The target was Holliday junction resolvase.

Target sequence: MAMRGYYGEKRRINEMRKAGWIGFRLTGTVGDLSYGADVVFLRRNPFNGEIEVRIEQIKFTSKDVYYFDKRARSEWKRLRKLSEKLKIPCYFVVYFKNKGKVVLKVNGEPPKSVRL

Starting nanobody, numbered sequentially along the chain: QVQLVESGGGLVQAGGSLRLSCAASGRTISFFAMGWFRQAQGKEREFVATIESSGRKAYYTNSVKGRFTISRDDATNTVYLQMNSLKPEDTAIYYCAAGDDVGDSANPYAKAYDYWGQGTQVTVSS

A model of the two together, with the target as the first chain:
């Protein structure tokens, strides 16, 4: 059961709402399985009125550091290809239990690890 | 944890200039969008300026366009607000803010920013 993904995605959607974004979960859909995408966010840009889209993969760890294992690297690669194809920014968001988060824009190769 | 400390506020006559600085510690600001907000007595905190993490784009509230310039120096972990042609209505406490939730896109909403400084008073006399 992927209960951690569900909590992280709902938490992220609630946080992003404060910044004017509406989030739609993709977990369990073709979007998740094919592209490594957990949530798509939409908003009307408050400065120029254009519709903005961003796509996120959301990770949660109880440790002080998050390592990009084989699965995470595969998700990064797929999300990078999607970002390049559609010209939509894509991110990894890593929550550290009881601390904070790191937001990584998906381009190039993933880092080996990240910490706060 | 990011800590933000503003400086450079003070009393200045109308038409004058001030440069505010925001020194960040705890984490590098290179991945944050940075913003300036202000709060006049009896009013809600309002958006003044923001600069993307890349430094490529900056945005301003209409009343300060052409007079204020936000900039960042990631090497010194510092953000600036150059305020020219100051008016009495610019009198306020000015706050520096940082938010990794804004990513590459600027955000005028205070609630989107995770880290805040204590503020520095700017008073513009007529």
């Amino acid at each position: 059961m992927a209960m951690r993904g569900y909590y992280g995605e709902k938490r992220r959607i609630n946080e992003m709402r404060k910044a004017g974004w509406i989030g739609f979960r993709l977990t369990g859909t073709v979007g998740d399985l094919s592209y490594g995408a957990d949530v798509v966010f939409l908003r009307r840009n408050p400065f120029n009125g254009e519709i903005e889209v961003r796509i996120e993969q959301i990770k949660f760890t109880s440790k002080d550091v998050y390592y990009f294992d084989k699965r995470a690297r595969s998700e990064w690669k797929r999300l990078r290809k999607l970002s390049e194809k559609l010209k939509i920014p894509c991110y990894f968001v890593v929550y550290f239990k009881n601390k904070g988060k790191v937001v990584l824009k998906v381009n190039g190769e993933p880092p080996k690890s990240v910490r706060l | 944890q990011v800590q933000l400390v503003e400086s450079g506020g003070g009393l200045v006559q109308a038409g004058g200039s001030l440069r505010l600085s925001c020194a960040a510690s705890g984490r590098t600001i290179s991945f944050f969008a940075m913003g300036w907000f202000r709060q006049a007595q009896g009013k809600e905190r309002e958006f003044v300026a923001t600069i993307e993490s890349s430094g490529r784009k900056a945005y301003y509230t209409n009343s300060v366009k052409g007079r204020f310039t936000i900039s960042r120096d990631d090497a010194t972990n510092t953000v600036y607000l150059q305020m020219n042609s100051l008016k009495p209505e610019d009198t306020a406490i000015y706050y520096c803010a940082a938010g990794d939730d804004v990513g590459d896109s600027a955000n005028p909403y205070a609630k989107a920013y995770d880290y805040w400084g204590q503020g520095t008073q700017v008073t513009v006399s007529s």

All structures and outcomes were computed, and none was tested by experiment.

The Y59N variant was far less likely to bind than the starting design, by the model. Binder Tyr59, in CDR2, had rested against Phe47 in a target loop, and the variant could not be placed reliably on the target. A small, polar asparagine was probably a poor substitute for a ring beside this aromatic residue.

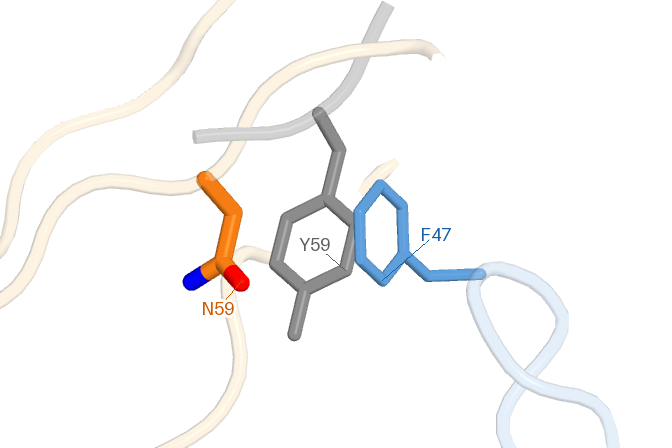
Y59N beside target Phe47, with the old side chain in gray, the new one in orange and target residues in blue. Throughout, dashed lines are the polar contacts of just the one model drawn; some don't hold up in repeat predictions, and the text doesn't count them.

Y109V, in CDR3, lowered predicted affinity. Binder Tyr109 had lain against both Ala19 in a target helix and Pro46 in the loop, whereas the variant's position was uncertain. Valine is nonpolar but may have been too short to span the two.

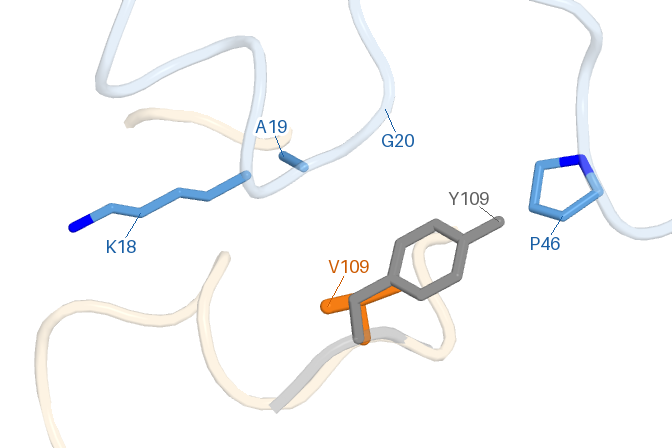
Y109V with target Lys18, Ala19, Gly20 and Pro46.

The CDR3 combination D100Q/D101Y/P108L was computed to be unfavorable and gave no dependable complex. Binder Asp100 had only grazed target Lys101 and Val103, while Asp101 had formed salt bridges with target Arg12 and Lys101, close to the like charge of Glu15. Binder Pro108 had sat against target Pro46 and Phe47. The loss could not be assigned to any one replacement.

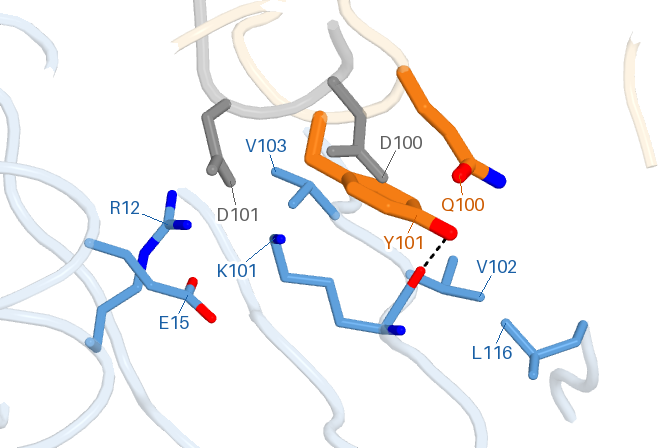
D100Q and D101Y with target Arg12, Glu15, Lys101, Val102, Val103 and Leu116.

With A106H, predicted affinity was much lower. Binder Ala106, in CDR3, had touched target Phe47 and made a backbone hydrogen bond to Arg43. The variant had no well-defined binding position, and a rigid, polar ring may have been hard to accommodate there.

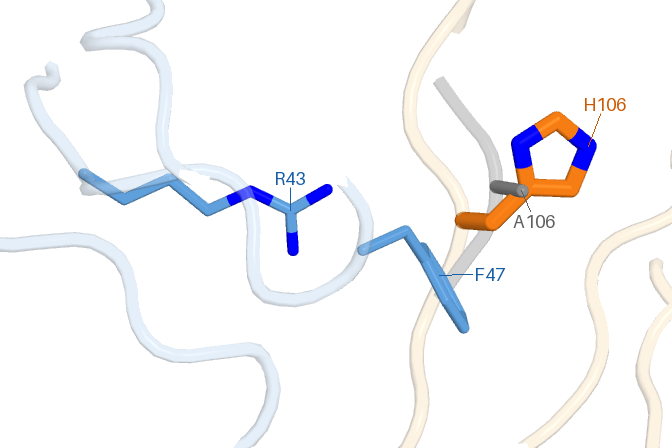
A106H near target Arg43 and Phe47.

A106D/P108M/A112W was predicted to be very harmful, leaving the arrangement of the complex unresolved. It put a charge at binder position 106 near target Arg43 and Phe47, removed the proline facing Pro46 and Phe47, and placed a large ring where CDR3 Ala112 had met target Ala19. Any of these could have disturbed the fit.

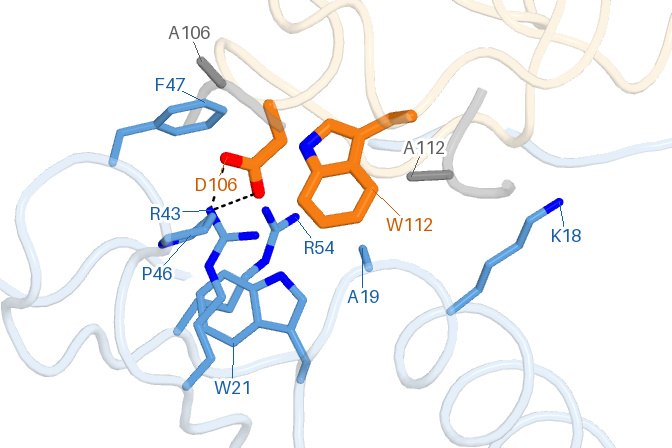
A106D and A112W with target Lys18, Ala19, Trp21, Arg43, Pro46, Phe47 and Arg54.

P108V alone made the nanobody far less likely to bind, by the model. No reliable complex remained in which to compare valine with the proline's contacts to target Pro46 and Phe47. As valine is similarly small and nonpolar, the result suggested that proline's ring shape or its restraint on the CDR3 backbone mattered.

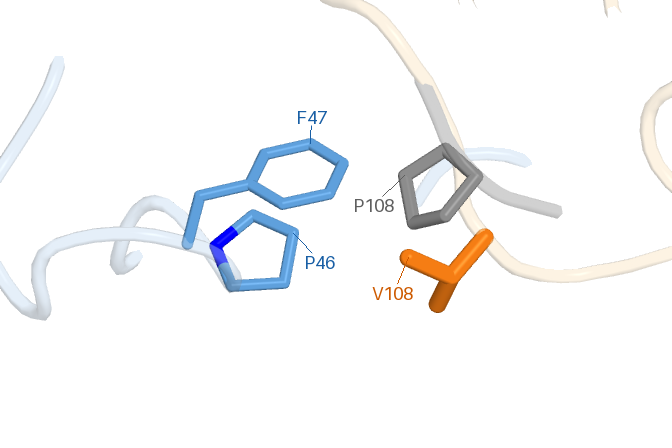
P108V beside target Pro46 and Phe47.

D101L raised predicted affinity and became the best design so far. Binder Leu101 gave up the aspartate's salt bridges to target Arg12 and Lys101, but lay along Glu15 and Lys18 and made a backbone hydrogen bond to Arg12. Elsewhere, binder Asn107 lost contact with target Ala19. Removing a negative charge beside Glu15 and covering the helix with a nonpolar side chain plausibly outweighed these losses.

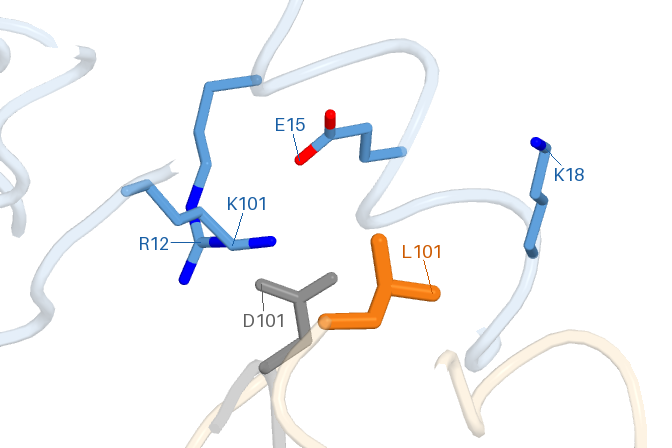
D101L with target Arg12, Glu15, Lys18 and Lys101.

Added to this Leu101 design, Y59R was computed to be strongly unfavorable. The tyrosine's contact with target Phe47 gave way to an uncertain placement of the whole binder. Arginine can stack on aromatic rings, but its charged, flexible side chain apparently could not stand in for tyrosine.

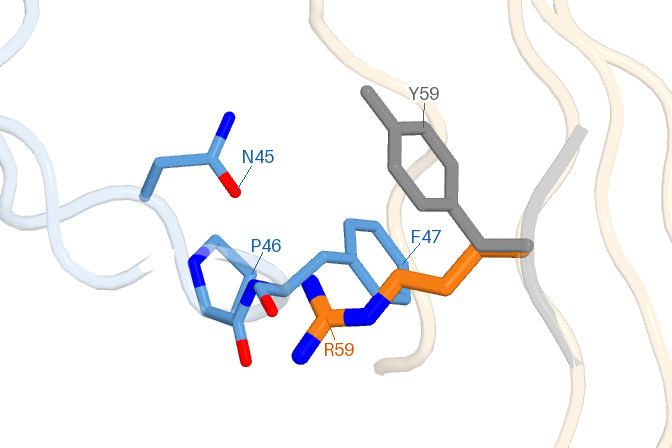
Y59R, laid onto the earlier design's pose, with target Asn45, Pro46 and Phe47.

Predicted affinity was lower with Y109H, for which no trustworthy complex emerged. Histidine retained a ring where binder Tyr109 had met target Ala19 and Pro46, but a smaller and more polar one. Together with the valine result, this suggested a need for a broad, largely nonpolar surface.

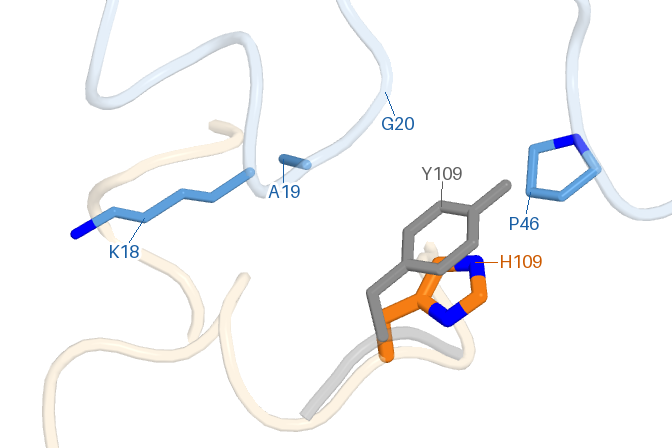
Y109H with target Lys18, Ala19, Gly20 and Pro46.

The model rated Y59M far less likely to bind and could not settle on its position. Methionine offered target Phe47 a nonpolar partner, though not a flat one. Asparagine, arginine and methionine had now all fared poorly at binder position 59, pointing to the aromatic ring as the likely requirement.

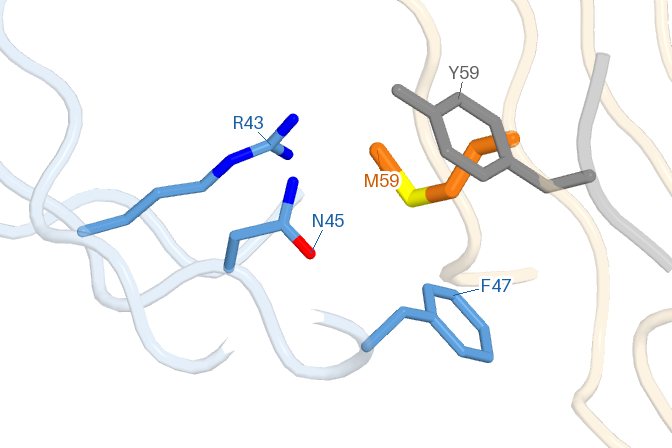
Y59M near target Arg43, Asn45 and Phe47.

D104N/P108S/D114Y, all in CDR3, sharply lowered predicted affinity and left the binding geometry in doubt. In the best design so far, binder Asp104 had formed a salt bridge with target Arg54 and had both touched and hydrogen-bonded to Tyr91, while Asp114 had paired with target Lys101. Both charges were removed along with the proline facing Pro46 and Phe47. Since replacing Pro108 alone had been costly in the model, the result did not establish a need for either aspartate.

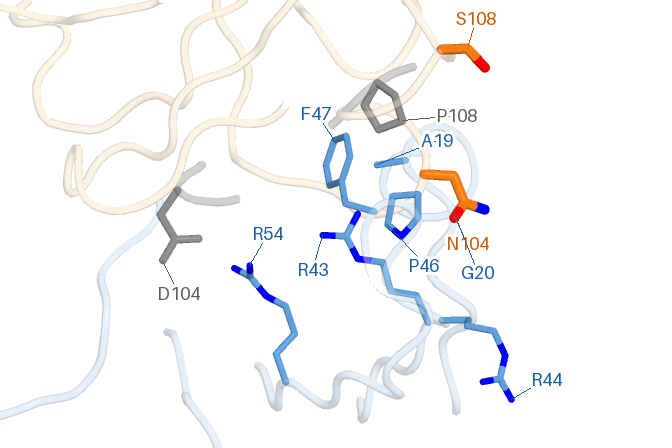
D104N and P108S, laid onto the earlier design's pose, with target Ala19, Gly20, Arg43, Arg44, Pro46, Phe47 and Arg54.

R27L, in CDR1, was predicted to be highly harmful, and the variant could not be positioned with any certainty. Binder Arg27 had made only marginal contact with target Lys101, so the contacts did not explain the size of the effect.

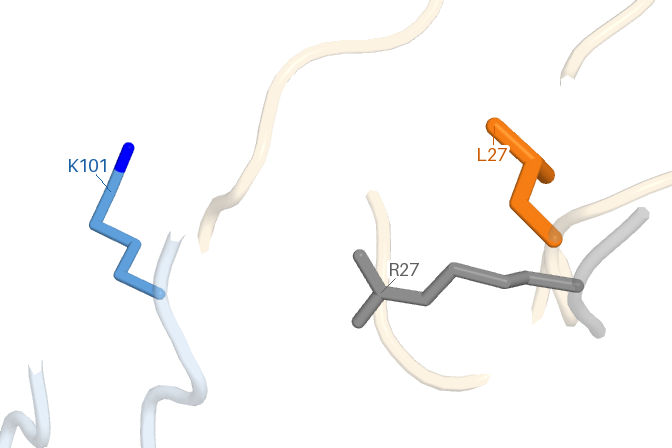
R27L, laid onto the earlier design's pose, near target Lys101.

The D100A variant was less likely to bind, by the model. Binder Asp100 had brushed target Lys101, and alanine likewise only brushed Lys101 and Val103. Elsewhere, binder Arg27 gained contact with target Leu116 and binder Ser105 a hydrogen bond to Arg54, while binder Ala106 lost its backbone hydrogen bond to Arg43. That loss, or the removal of a negative charge near target Lys101, may have been responsible.

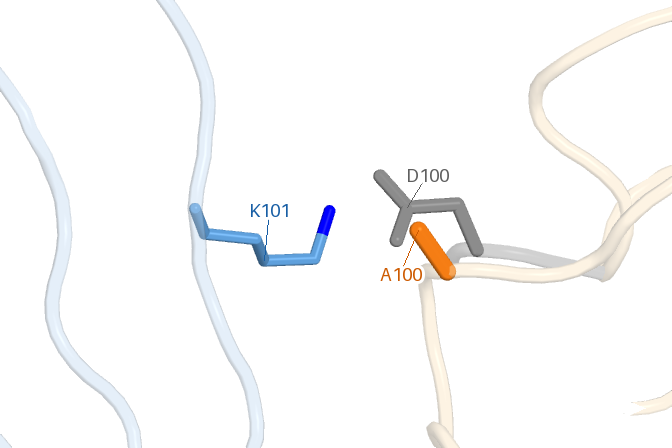
D100A beside target Lys101.

Predicted affinity was much higher with V102G/S105I/N107T, and these CDR3 replacements were carried forward with Leu101. Binder Val102 had contacted target Met16 and made a backbone hydrogen bond to Arg54, whereas glycine only skimmed target Val103. Binder Ser105 had been at the margin of target Trp21, Arg43 and Arg54, but isoleucine settled against Met16 and Arg54. Binder Thr107 exchanged the asparagine's hydrogen bond to target Arg43 for contact with Ala19.

Other binder contacts shifted too. Arg27 hydrogen-bonded to the backbone of target Lys101, Asp100 replaced Asp114 as that lysine's salt-bridge partner, and Ala112 reached target Lys18. Glycine may have made room for isoleucine to cover Met16, although no variant isolated any of the three replacements.

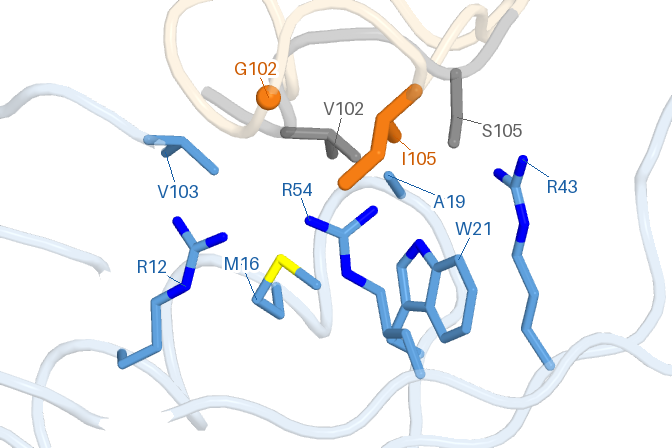
V102G and S105I with target Arg12, Met16, Ala19, Trp21, Arg43, Arg54 and Val103.

On that background, A106L was computed to be favorable and gave the new best design so far. Binder Ala106 had by then been only loosely in touch with target Arg43 and Phe47. Leucine restored the backbone hydrogen bond to Arg43, while binder Arg27 lost its bond to target Lys101. The benefit may have come from how the loop sat, as no substantial new side-chain contact appeared. Histidine's poor result in the starting design suggested that added bulk here needed to be flexible and nonpolar.

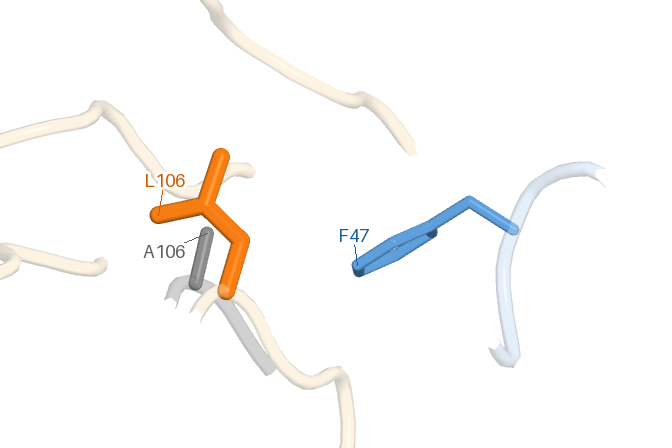
A106L near target Phe47.

The reversion L101D made predicted affinity far lower. Binder Leu101 had covered target Glu15 and Met16, with a backbone hydrogen bond to Arg12. Aspartate regained salt bridges to target Arg12 and Lys101 and made a backbone hydrogen bond to Arg54, but again lay close to Glu15. Binder Asp114 took over the salt bridge from Asp100 to target Lys101, and binder Asp104 lost its close packing with target Tyr91. As before, the salt bridges appeared not to make up for charge repulsion and lost nonpolar contact.

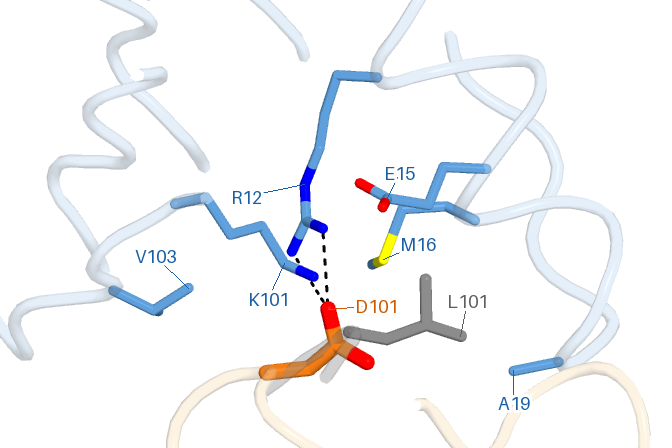
L101D with target Arg12, Glu15, Met16, Ala19, Lys101 and Val103.

L106M was predicted to be harmless but offered no clear gain, so leucine was retained. Binder Met106 kept the backbone hydrogen bond to target Arg43, consistent with either flexible, nonpolar side chain supporting the same loop arrangement.

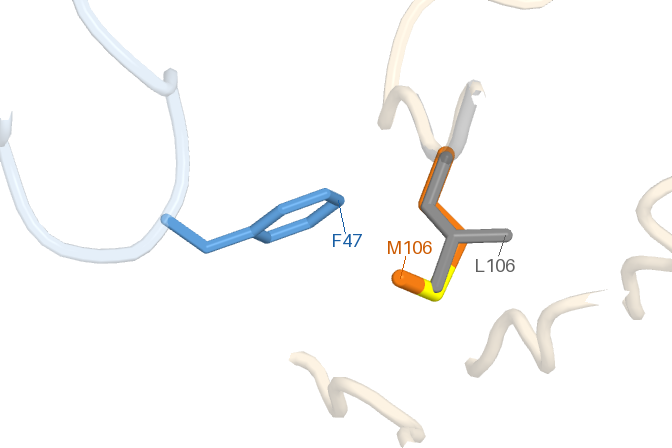
L106M near target Phe47.

The best design overall carried D101L/V102G/S105I/A106L/N107T. It had a confidently modelled interface and was far more likely to bind than the starting nanobody, by the model.

Final sequence: QVQLVESGGGLVQAGGSLRLSCAASGRTISFFAMGWFRQAQGKEREFVATIESSGRKAYYTNSVKGRFTISRDDATNTVYLQMNSLKPEDTAIYYCAAGDLGGDILTPYAKAYDYWGQGTQVTVSS

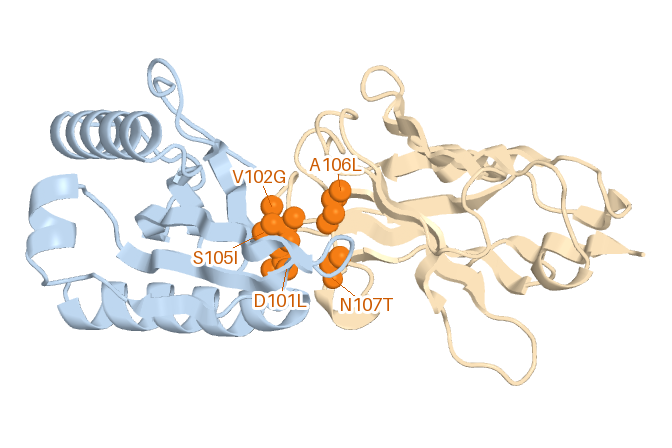
The whole final complex, with the target in pale blue, the binder in pale orange and side chains that differ from the start as orange spheres.

Taken together, the predictions favored a binder that covered both the target's Pro46–Phe47 loop and its helix from Arg12 to Ala19. The loop was best served by aromatic and proline rings: binder Tyr59 against target Phe47, assisted by binder Phe47 and Thr50; Pro108 against both loop residues; and Tyr109 spanning Pro46 and Ala19. Along the helix, the model preferred nonpolar coverage, with binder Leu101 on target Glu15 and Met16. Binder Ile105 on Met16 and Thr107 on Ala19 were favored as a set with Gly102, while Lys111 and Ala112 met target Lys18. Binder position 106 suited leucine or methionine, with a backbone hydrogen bond to target Arg43.

Acidic side chains fitted the modelled interface where binder Asp100 met target Lys101 and binder Asp104 met Arg54 and Tyr91, although Asp104 was never replaced alone. The predictions argued against an acid at binder position 101 beside target Glu15, histidine at 106, smaller side chains at 109, and giving up Tyr59, Pro108 or, for reasons that remained unclear, Arg27.